The target was RelE from Flavobacterium, the toxin of a toxin-antitoxin addiction module. Its site spanned a helical stretch (N35, K38, E39, A41, L42), strand residues (T44, K52, N54, R69, Y90) and the surrounding loops (S43, K56, S65, G67, K92, F95, D96, A97).

Target sequence: MNYKVTVHENFKKELKPLAKKFPSLKSDIQYLLDNIEKELALSTDLGDGFRKINLKIKSKGKGSSGGGRIITYETIIEVNQKEILLSSIYNKTDFDAIDLSILKKNLRL

The starting minibinder had 68 residues, arranged as two helices joined by a loop: MTNEERLALKEKQLDYYEAQLDELKEKYKNASEAEMEELNKKARIINRLDGIVEELMAIVKAEKAAAQ

Every structure and outcome here was computed, not measured in an assay. Each candidate was compared with the reference, meaning the best design up to that point. The first reference was the starting design, which could not be placed on the target with confidence.

The A43E/M57E variant was a weaker predicted binder than the reference. Both mutations put acids in place of nonpolar side chains on helix 2. Neither design had a trustworthy pose, so contacts could not explain the difference.

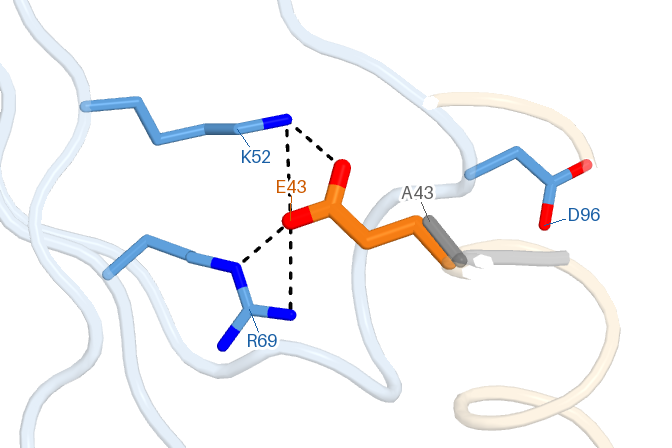
A43E near target K52, R69 and D96, with the old binder overlaid on the new pose, the old side chain gray, the new one orange and target residues blue. These views use one predicted model apiece and draw its polar contacts as dashes; only those that persist from model to model count as bonds in the text.

After K25D/Y28R, the modelled interface was plausibly less stable. This candidate reversed a charge on helix 1 and traded a loop aromatic for arginine, and its position on the target remained uncertain.

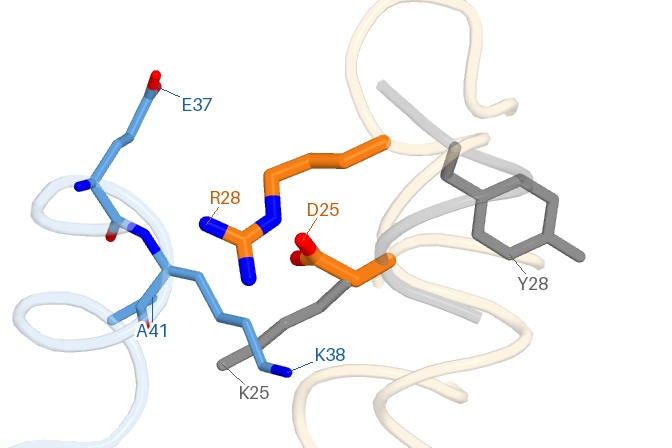
K25D/Y28R with target E37, K38 and A41, the old binder overlaid on the new pose.

With D50P/E54D in place, the target was predicted to be engaged worse than by the reference. Proline tends to disrupt helices and may have done so in helix 2, where the other mutation shortened an acid, but there was again no reliable complex to inspect.

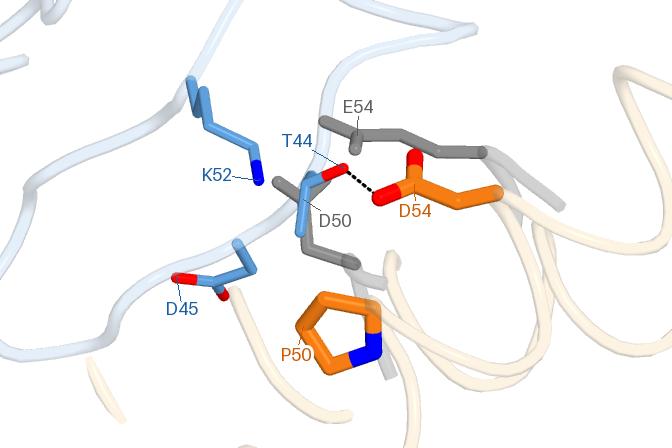
D50P/E54D with target T44, D45 and K52, the old binder overlaid on the new pose.

Grafting I46V/N47I onto the reference greatly improved its predicted grip, and the binder now took a defined pose. On helix 2, I47 rested against target T44, while V46 only grazed target N54. Isoleucine plausibly suited the methyl group of that threonine, though the two mutations could not be credited separately. This candidate became the reference.

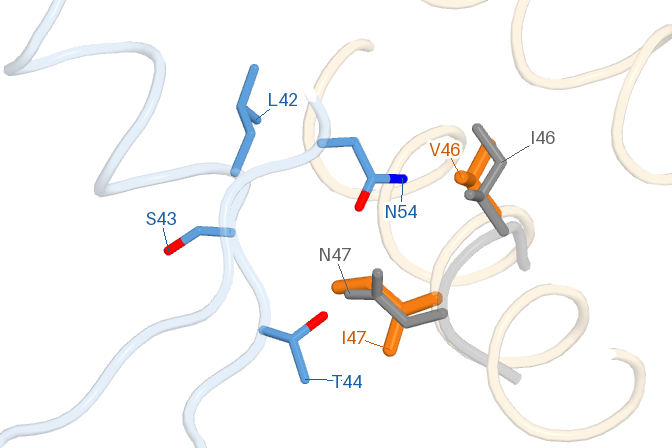
I46V/N47I with target L42, S43, T44 and N54.

The computed outcome for E11R/Y28R was a large loss. Binder E11, on helix 1, had made no consistent contact, while Y28 in the loop had a backbone hydrogen bond with target K38. The variant had no dependable pose, perhaps because extra positive charge was unwelcome near so many target lysines.

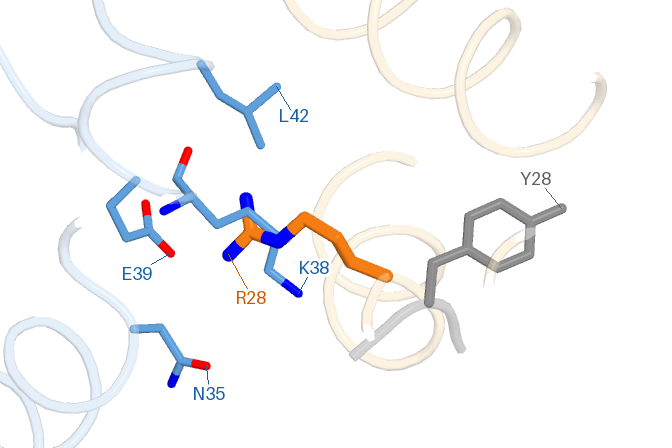
Y28R overlaid on the earlier pose, with target N35, K38, E39 and L42.

Variant L39M/D50L showed a large drop in predicted affinity. On helix 2, L39 had leaned on target L42, and D50 had formed salt bridges with target K52, R69 and K92. Leucine could not balance that cluster of charges, a likely reason the pose became uncertain, although the methionine may have contributed.

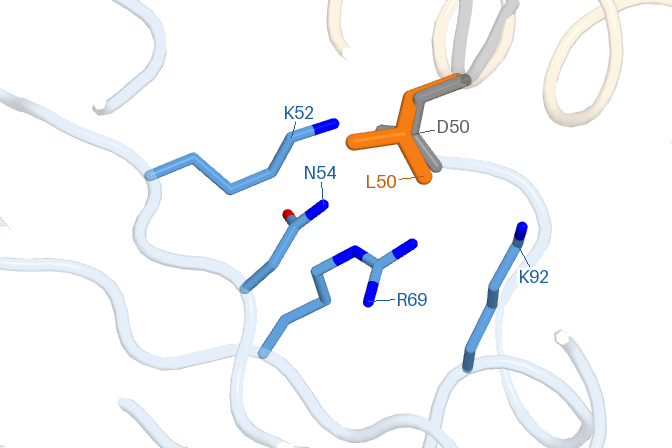
D50L overlaid on the earlier pose, with target K52, N54, R69 and K92.

The D15H/D50Y variant was predicted to be a far weaker binder. D15, on helix 1, had only brushed target G63 and S64, whereas tyrosine at binder position 50 put a bulky neutral ring where an acid had met the basic cluster. With both acids gone, no clear placement emerged.

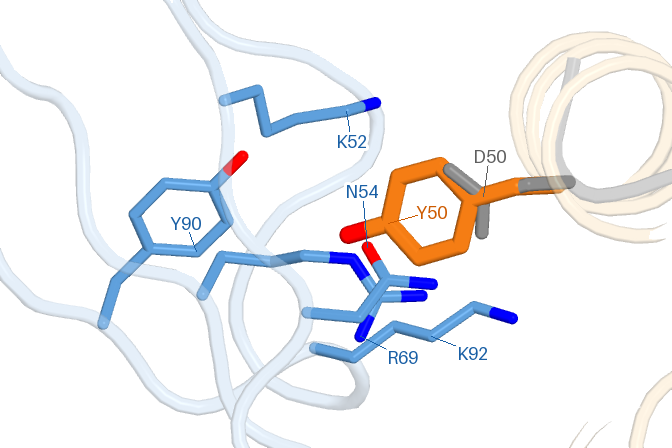
D50Y overlaid on the earlier pose, with target K52, N54, R69, Y90 and K92.

After D15H/E54R, the modelled interface was plausibly much less stable. E54, on helix 2, had paired with target K52, and arginine would be expected to repel that lysine. The pose was no longer reliable, but D15H again came along and could share the blame.

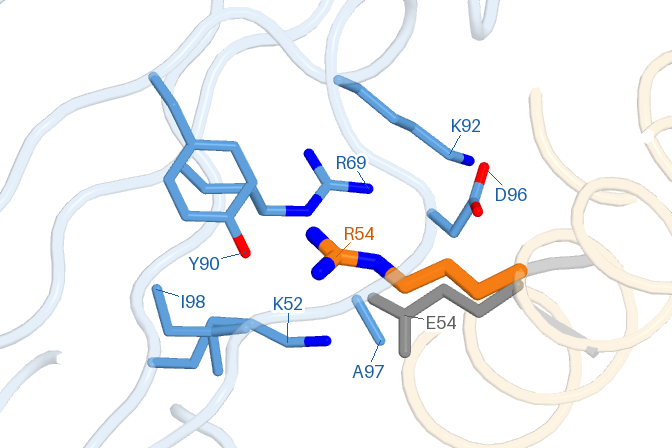
E54R overlaid on the earlier pose, with target residues including K52, R69, K92 and D96.

With M36I/D50E in place, predicted engagement was far worse. M36, on helix 2, had lain against target K38. Glutamate kept the charge of binder D50, yet the pose became uncertain. Either the basic cluster needed aspartate's shorter reach, or the branched isoleucine fitted poorly, or both.

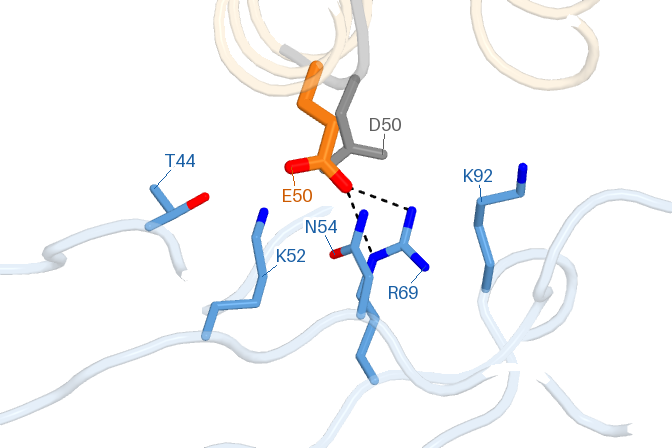
D50E with target T44, K52, N54, R69 and K92.

Adding A43V/I47N to the reference loosened its predicted grip. On helix 2, V43 touched target L42 as alanine had, and N47 hydrogen bonded to target T44 where isoleucine had packed. Elsewhere, binder E18 exchanged its hydrogen bond to target N54 for contacts with target G66 and G67, and binder D22 met target K56. The result fitted a preference for nonpolar contact at T44, though valine could also have been responsible. A defined pose evidently did not require I47.

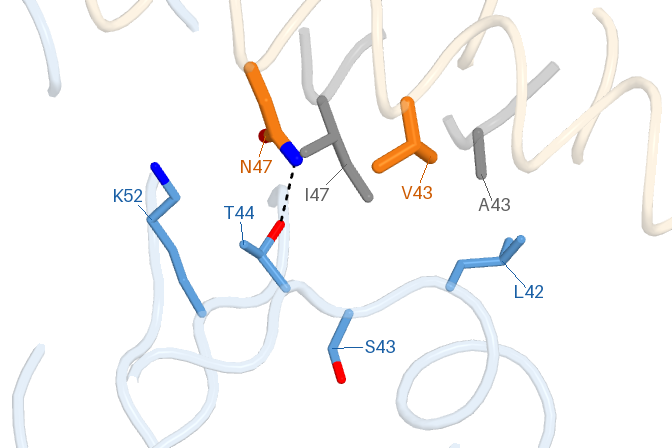
A43V/I47N with target L42, S43, T44 and K52.

For E23D/K29P, the computed outcome was a gain. Position 23, on helix 1, made no lasting contact in either form. In the loop, K29 had skimmed target Y31 and K38, and P29 skimmed only K38. Binder D22 gained contact with target K56, but binder K25 and E26 lost hydrogen bonds to target K38 and Y31 respectively, and binder D50 lost its bridge to target K92. These contacts did not readily explain the gain; proline may have stiffened the loop or relieved repulsion between lysines. Both mutations were carried forward.

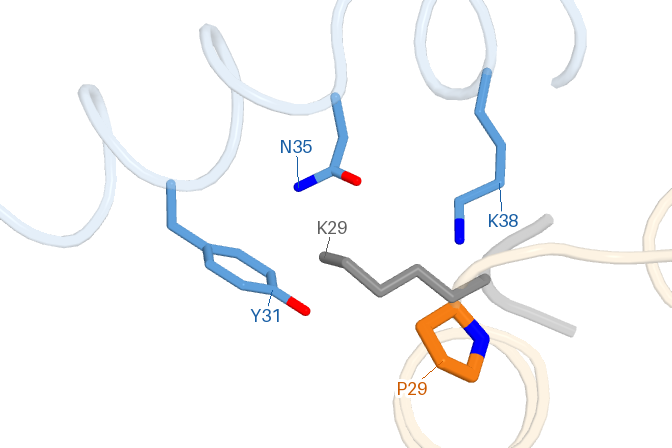
K29P with target Y31, N35 and K38.

Variant K25Q/M57L showed a steep fall in predicted affinity. K25, on helix 1, had lain along target E39 and L42 and formed a salt bridge with the former, which neutral glutamine could not reproduce. M57, on helix 2, had touched target D96. Either mutation might have left the binder without a settled pose.

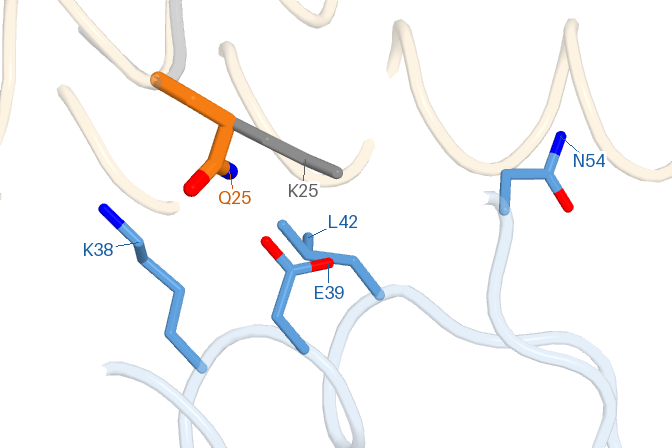
K25Q overlaid on the earlier pose, with target K38, E39, L42 and N54.

The D15N/L39D variant was a much weaker predicted binder and could not be placed reliably. In this reference, binder D15 sat against target S65 and hydrogen bonded to the backbone of target G66. Asparagine removed its charge, while aspartate at binder position 39 put a charge where leucine had met target L42, probably a poor match for that greasy side chain.

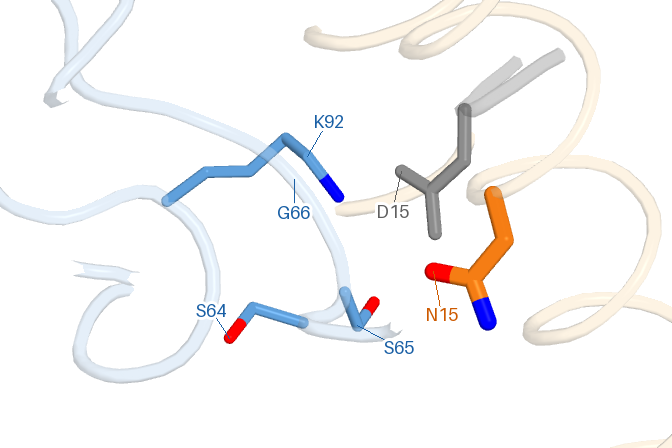
D15N overlaid on the earlier pose, with target S64, S65, G66 and K92.

After D22N/A31P, the modelled interface was plausibly more stable. N22, on helix 1, rested on target K56 just as aspartate had. In the loop, P31 pressed against target K38, where alanine had made no regular contact. The proline ring may have supplied both surface and rigidity, although it was not tested alone. This candidate became the reference.

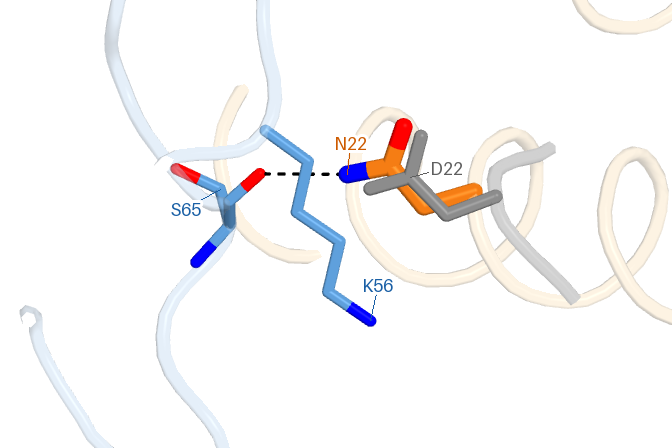
D22N with target K56 and S65.

With E18D/Y28I in place, the target was predicted to be engaged far worse. On helix 1, D18 retained glutamate's hydrogen bond to target N54 and salt bridge with target R69. In the loop, I28 lost tyrosine's backbone hydrogen bond with target K38 and scarcely reached that residue. This pointed toward an altered loop, though the shorter acid might also have held its partners with poorer geometry.

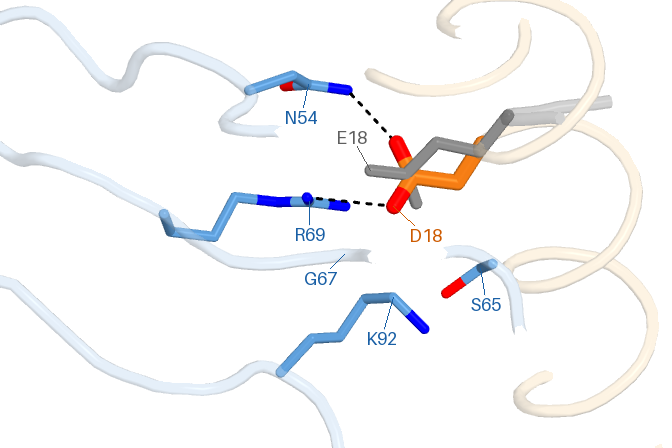
E18D with target N54, S65, G67, R69 and K92.

Grafting V46Q/E54D onto the reference sharply loosened its predicted grip and left its pose in doubt. On helix 2, V46 had made only glancing contact with target N54, and E54 had bridged to target K52. Aspartate may have been too short for that bridge, or polar glutamine may have been a poor substitute for compact valine.

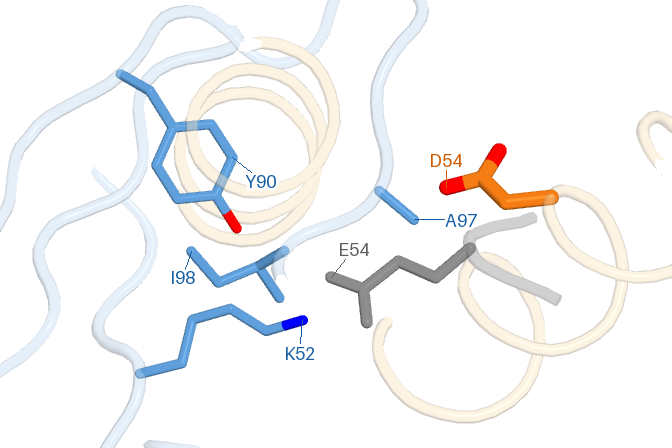
E54D overlaid on the earlier pose, with target K52, Y90, A97 and I98.

The computed outcome for N22D/M57K was roughly a wash, and the reference was kept. Binder position 22 touched target K56 either way. M57 had packed against target F95 and D96; K57 kept the D96 contact and hydrogen bonded to the backbone of target K92 and F95. Lysine's long chain plausibly stood in for methionine, though opposing effects of the two mutations could have cancelled.

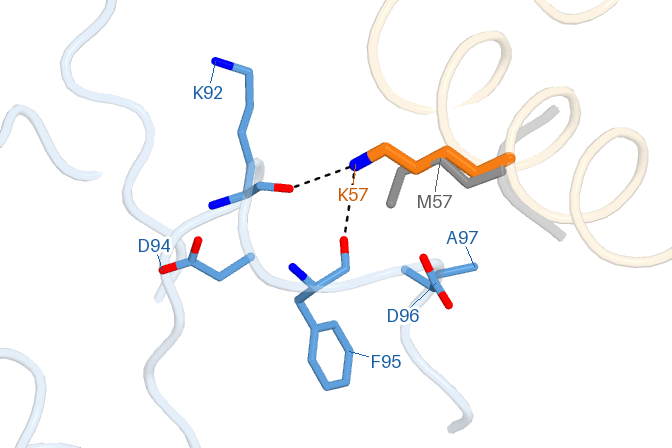
M57K with target K92, D94, F95, D96 and A97.

Variant K25H/N40V showed a large loss in predicted affinity, with no convincing pose. Histidine, shorter and mostly neutral, was unlikely to preserve binder K25's salt bridge with target E39 or its packing against target L42. N40 had only lightly touched target A41 and L42, but valine is a modest helix former and may have disturbed helix 2.

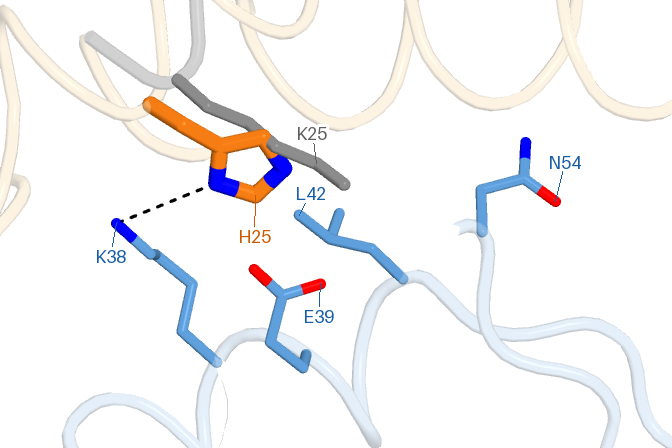
K25H overlaid on the earlier pose, with target K38, E39, L42 and N54.

The best design in the series combined I46V/N47I, E23D/K29P and D22N/A31P. It ranked far above the start and had a confidently predicted interface.

Final sequence: MTNEERLALKEKQLDYYEAQLNDLKEKYPNPSEAEMEELNKKARIVIRLDGIVEELMAIVKAEKAAAQ

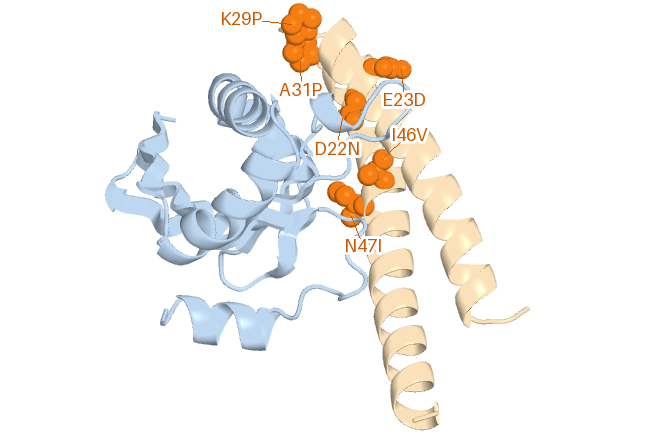
The whole final complex, with the target pale blue, the binder pale orange and side chains that differ from the start shown as orange spheres.

The predictions favored a binder that met the target's basic residues with acids: D50 against target K52 and R69, E54 against target K52, E18 against target R69 and N54, and D15 against target K92 and S65. Binder K25 supplied the opposite charge for target E39. Salt bridges from binder E26 to target K56 and from binder K61 to target D96 also appeared, but were never tested by mutation.

Nonpolar side chains carried much of the rest, with binder M36, L39 and A43 around target L42 and binder I47 on target T44. The favored binder loop held target K38 through Y28, P29 and P31. There seemed to be more freedom at binder position 22, which took asparagine or aspartate, and at 57, which took a long methionine or lysine.

Because mutations came in pairs, the warnings for single positions remained inferences. The predictions argued against removing or reversing the interface charges, putting a charge beside target L42, or replacing binder Y28. Even candidates that swapped one acid for the other fared badly, so the favored choices matched length as well as charge: glutamate at binder positions 18 and 54, and aspartate at 50.